Student: The target is the pilus assembly protein PilM from Eubacteriales: MFRRDIIKKLLNIEINEDYINITTLKKLKNKVFICESIHKDLDFKLERRDEVSINDYSNKIAQYIKYELGKLKKSYKNVNFNIQNEDIITRNIDILNIKKKKDIIKLIEFEIAQHIPIDINKYLIKYKIIDSNKETIKVQVILFPIYFIKILKNVSKILNLKPKEININFDILQKFISLNLIDNFQTYGTFIECKQRKFIVNIVKDNQIYESHILSRTVQSYESIYSSIKKHTNVYYYGYKDPFIYEFLKEDFNLQCLELKNSIKIIKDKNEIKEDSIKYINSIGMII

The starting design is a 64-residue minibinder: LDENDLRVKIRRDIAELRRRYPERFARLTEKERFILRVEVGFRFIDEGRDLDDAIDEVAREKGF

A model of the two together, with the target as the first chain:
């Protein structure tokens, strides 16, 4: 017998506006182990998008990460990043159904320019066709700011780490949905990712993220959430453990913690966790 | 802060709002009740104010 079970190992770093999370994971078959988990709140932010500001921000971020990496039991050579940033733009748009796929990106750029006041040249564009008919295609578009790629490259260089995968939290959630890994979810639901100062509302229809909203913690934002959520549909909570938001929303909505199906077992400190996995969803998505 | 104490206080503000202003509370839509609770919650959780004071202030501002 020559077959051996392969252990995947991962250092994952989540960089958000308000915090960083450093998570080390292992995957063996259907088991994902949360080995180390470090959360660090940020007391600074990127104010300007010029080269000097980007370099200064990169140095500060790298210094925070370097200090926390020194606490890990093992050293790592490779790193994955997952990111949420309010400059990341996600949209579902309809464009003409054309035969030449190379022209699809041009139609996307044209449609975005008509509706969003941005300099498209400062973004990387990724897209996925999520629906089509004879006349139109529906395209899920992600605009990723190029300045943040520079930040990640600078941070990786400072830390002497090789970046292997970069993902955004939007696509990580879509990955769990597309792989049918979310417990008690079928085709429609609302996902609330709670961050320290913001939350992200993703409305899913036909197993595709249909709407995505980044909201501040204001009365107006809560009113917007209340108006956006279809009454009596399931609402799935994950991310930062904030008792105010979770307990408050639970009173008015069919709210539950996002849990993964038993086909994936999450283990921390030798114990299987279910509800407590909500703060690790994004990092788990980076190893699966 | 103790998460269990926070949960008790959140549930208590719902009960206190209904107890103090039963007729006005009964006429509120579900959305209006939600917003009222959020406004009370910001005062007593985020600003660290006494729950009863937070309820009184929000009630006064809403014309209860």

What is the site like?

Tutor: It is mostly helical, spanning target residues Arg217 to Ser227 and Lys241 to Asp252, and mixes aromatic and charged side chains. Every structure and effect here comes from comparing computed models, not from measurement.

Student: What does E3M+F34H do to the binder?

Tutor: The start has no reliable pose, so Glu3 and Phe34 have no assignable contacts. Predicted affinity decreases. The mutant cannot be placed either, leaving the cause unclear.

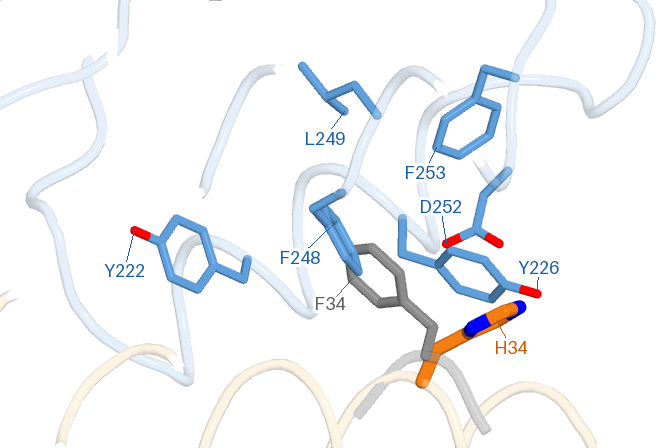
F34H near target Tyr222, Tyr226 and Phe248, with the old side chain gray, the new one orange and target residues blue. Each close-up shows one of several predicted models, with close polar atoms joined by dashes; the discussion ignores those that don't recur across predictions.

Student: And I10A+E30G?

Tutor: Ile10 in helix 1 and Glu30 in helix 3 likewise have no known partners. Predicted affinity increases greatly, making this the current lead. Ala10 rests against target Glu247 and Phe248, while Gly30 grazes Tyr226 and Asp252. Smaller side chains may let the helices settle closer, though neither swap is isolated.

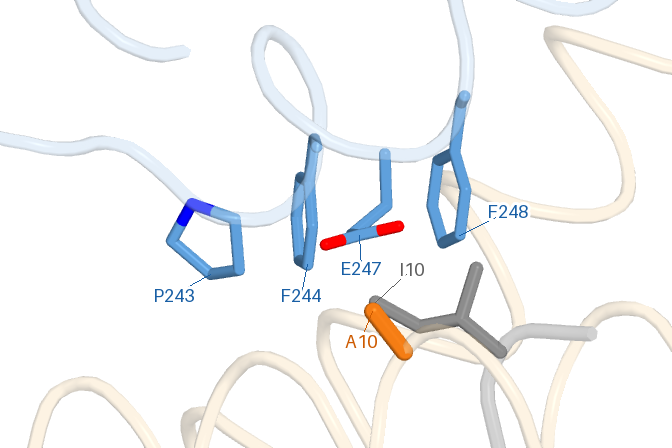
I10A beside target Glu247 and Phe248.

Student: What about F34I on that lead?

Tutor: Phe34, in helix 3, nestles among target Tyr222, Tyr226, Phe248 and Leu249. The swap is predicted to destabilize the complex severely. No dependable pose remains, perhaps because branched isoleucine cannot fill a pocket suited to a flat ring.

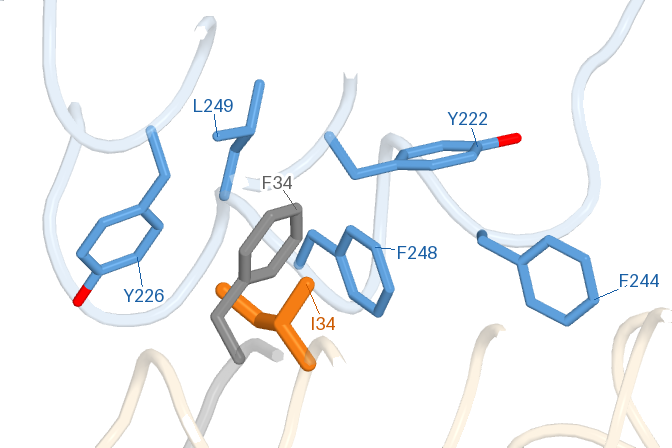
F34I among target Tyr222, Tyr226, Phe248 and Leu249.

Student: How does D46N fare?

Tutor: Asp46, in helix 3, forms a salt bridge with target Arg217. The swap is computed to be highly unfavorable. Asn46 only brushes target Phe244, while binder Phe42 loses Arg217 and binder Ile45 loses Phe244. The charge probably anchors this end of the helix.

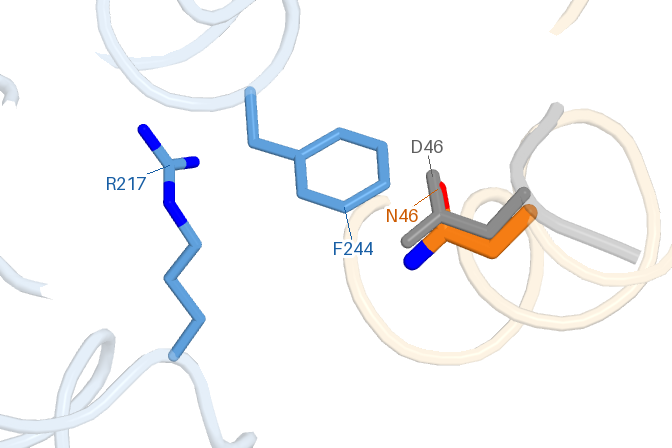
D46N with target Arg217 and Phe244.

Student: And E3N+I35V?

Tutor: Glu3, in a loop, pairs with target Lys241, and Ile35 lies against target Glu223. Predicted affinity decreases. Val35 keeps its contact, but Asn3 hardly reaches Lys241, and binder Asp13 and Ile14 leave target Phe248. These losses may outweigh a new bridge from binder Arg37 to target Glu251.

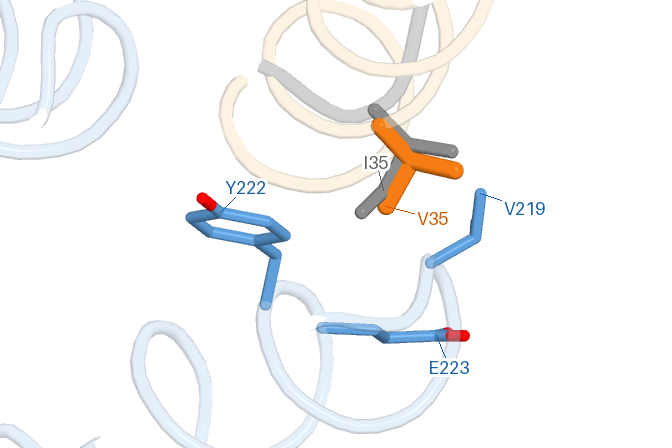
I35V near target Val219, Tyr222 and Glu223.

Student: What happens with R18H+G30F+G41V?

Tutor: Arg18 has no consistent partner, Gly30 skims target Tyr226 and Asp252, and Gly41 skims Phe244. Together the swaps are predicted to destabilize the complex strongly. Phe30 now presses on target Asp252 and Val41 on Phe244 and Phe248, while binder Glu3 loses Lys241. The added bulk may shift the binder out of position.

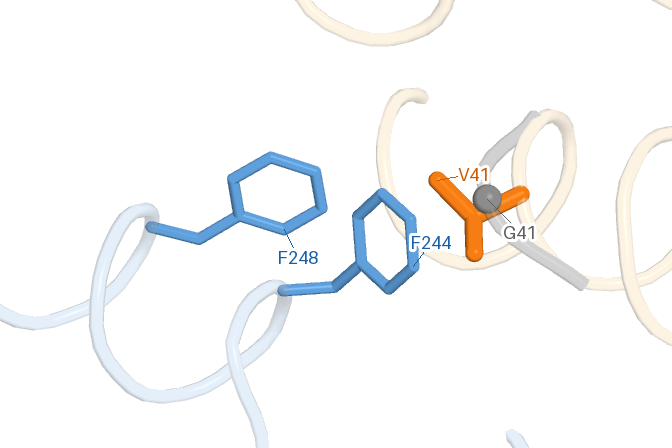
G41V beside target Phe244 and Phe248.

Student: And I14Y+F34W?

Tutor: Ile14, in helix 1, touches target Phe248, and Phe34 occupies its aromatic pocket. Predicted affinity decreases sharply, and the pose becomes uncertain. Tryptophan may be too large, but Tyr14 could also be responsible.

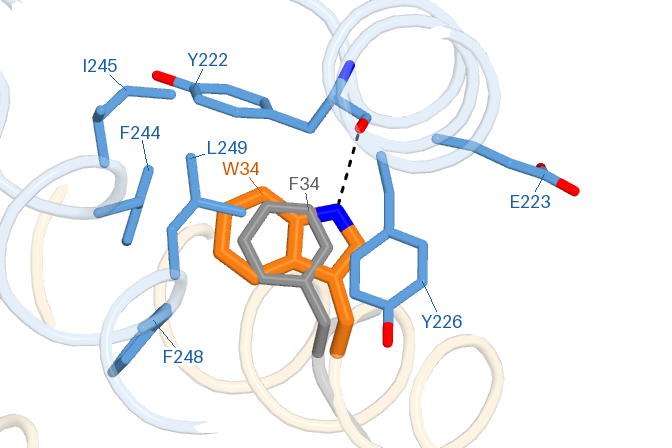
F34W among target Tyr222, Tyr226, Phe244 and Phe248.

Student: What of R18V+F34D?

Tutor: Arg18 makes no lasting contact, whereas Phe34 lies in that same pocket. This mutant is computed to be very unfavorable and has no trustworthy pose. Burying a charge among hydrophobic residues is the likely cost, although Val18 may contribute.

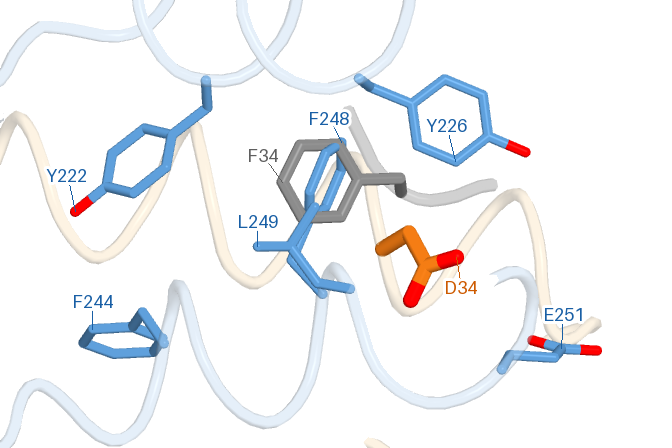
F34D among target Tyr222, Tyr226, Phe248 and Leu249.

Student: How about K31D+V38A+E39S?

Tutor: All lie in helix 3. Lys31 bridges to target Glu223 and hydrogen-bonds to Ser227 and the Tyr226 backbone. Val38 contacts target Val219, Tyr222, Phe244 and Phe248, and Glu39 meets Val219. Predicted affinity decreases steeply, leaving no clear placement. Asp31 may repel Glu223 and Ala38 may leave a cavity, but the effects cannot be separated.

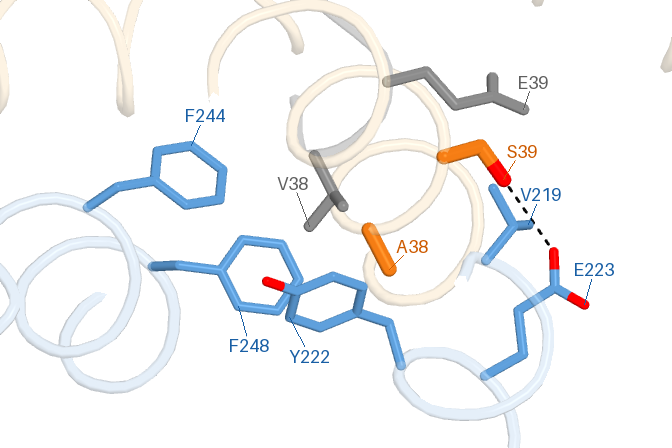
V38A+E39S near target Val219, Tyr222, Phe244 and Phe248.

Student: And E3D+Y21Q?

Tutor: Glu3 pairs with target Lys241, while loop residue Tyr21 has no regular partner. The pair is computed to be unfavorable. Asp3 keeps the bridge but sits near target Glu247, and binder Arg7 and Ala10 lose packing against Tyr246 and Glu247, respectively. Repulsion between the acids is plausible, as is an effect of Gln21 on the fold.

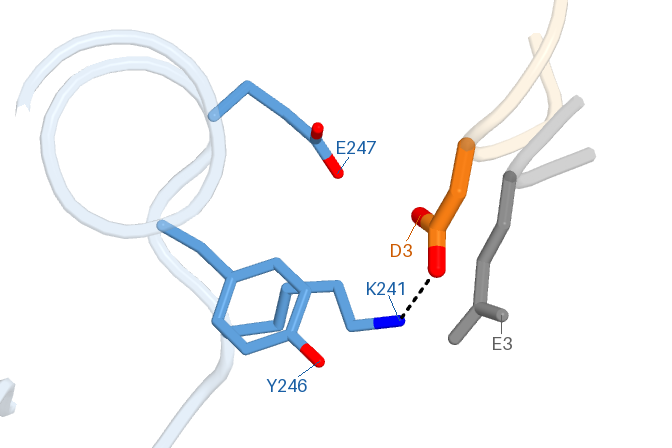
E3D near target Lys241, Tyr246 and Glu247, with the old binder overlaid on the new pose.

Student: What does D13V do?

Tutor: Asp13, in helix 1, lies against target Phe248. The swap is predicted to stabilize the complex, and this mutant becomes the current lead. Val13 touches the same ring, which presumably prefers a nonpolar neighbor to a carboxylate.

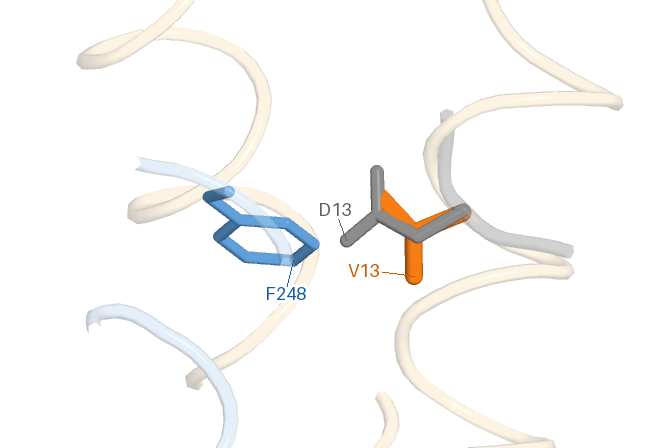
D13V beside target Phe248.

Student: And L6P+I14R+F25L on top of that?

Tutor: Leu6 touches target Pro243, Ile14 touches Phe248 and Glu251, and Phe25, in helix 2, has no stable target contact. Predicted affinity increases, so all three carry forward. Pro6 still meets Pro243, and Leu25 stays off the interface. Arg14 bridges to target Glu247 and Glu251 and hydrogen-bonds to the Glu247 backbone. That may explain the gain despite nearby target Lys250, though no mutant isolates it.

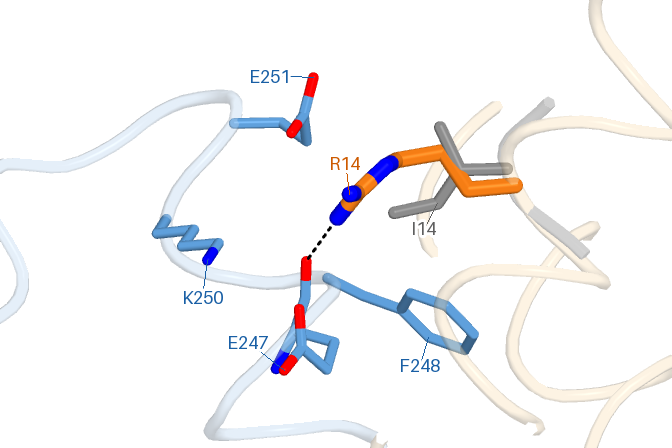
I14R with target Glu247, Lys250 and Glu251.

Student: What about G30P?

Tutor: Gly30 lightly touches target Tyr226 and Asp252. Predicted affinity is essentially unchanged, so the current lead keeps glycine. Pro30 makes the same faint contacts, suggesting that a compact residue is tolerated.

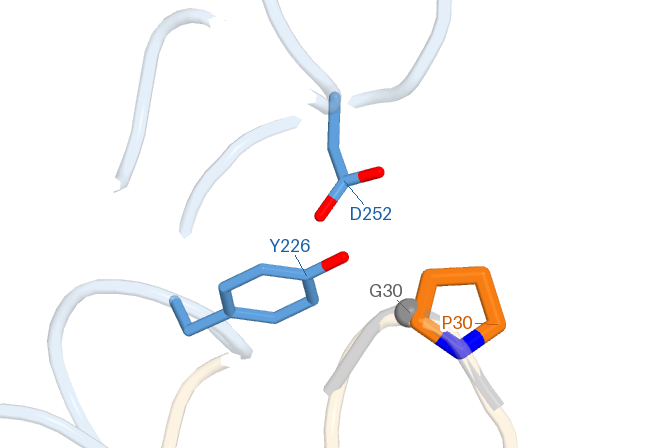
G30P near target Tyr226 and Asp252.

Student: And R7K+F42Y?

Tutor: Arg7, in helix 1, lies along target Lys241, Tyr246 and Glu247. Phe42, in helix 3, covers target Arg217, Thr218, Val219, Tyr222 and Phe244. The pair is predicted to destabilize the complex. Lys7 loses packing against Lys241 but stays near its charge, and Tyr42 trades packing against Arg217 for a hydrogen bond to its backbone. Either loss could be the cause.

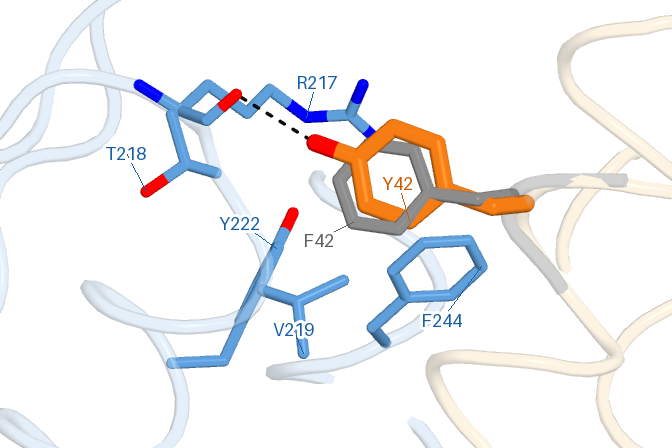
F42Y among target Arg217, Val219, Tyr222 and Phe244.

Student: Which design ranks best overall?

Tutor: The one carrying L6P+I10A+D13V+I14R+F25L+E30G, with a confidently modelled interface and far higher predicted affinity than the start: LDENDPRVKARRVRAELRRRYPERLARLTGKERFILRVEVGFRFIDEGRDLDDAIDEVAREKGF

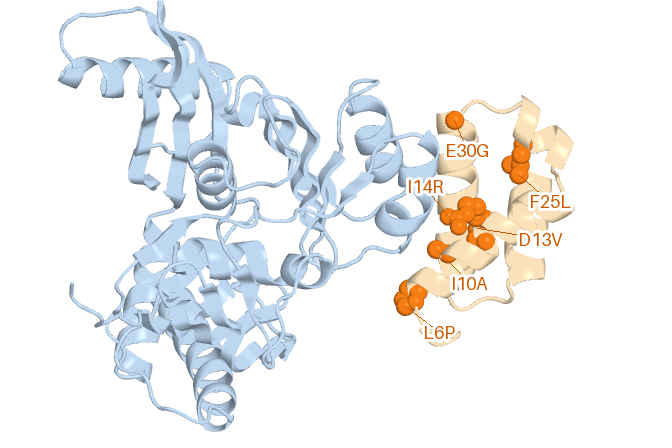
The final complex, with the target pale blue, the binder pale orange and side chains that differ from the start as orange spheres.

Student: So what does this target want from a binder?

Tutor: The predictions favor a hydrophobic stripe on helix 3, with Phe34, Val38 and Phe42 against the target's aromatic residues. Charges flank it: binder Lys31 pairs with Glu223, and binder Asp46 with Arg217. On helix 1, they favor nonpolar Val13 against target Phe248 and, less certainly, small Ala10 and positive Arg14 facing target Glu247 and Glu251.

They argue most clearly against isoleucine at binder position 34 and neutralizing Asp46. Combined swaps also suggest avoiding other replacements for Phe34, bulk at 30 and 41, an acid at 31 and a smaller side chain at 38.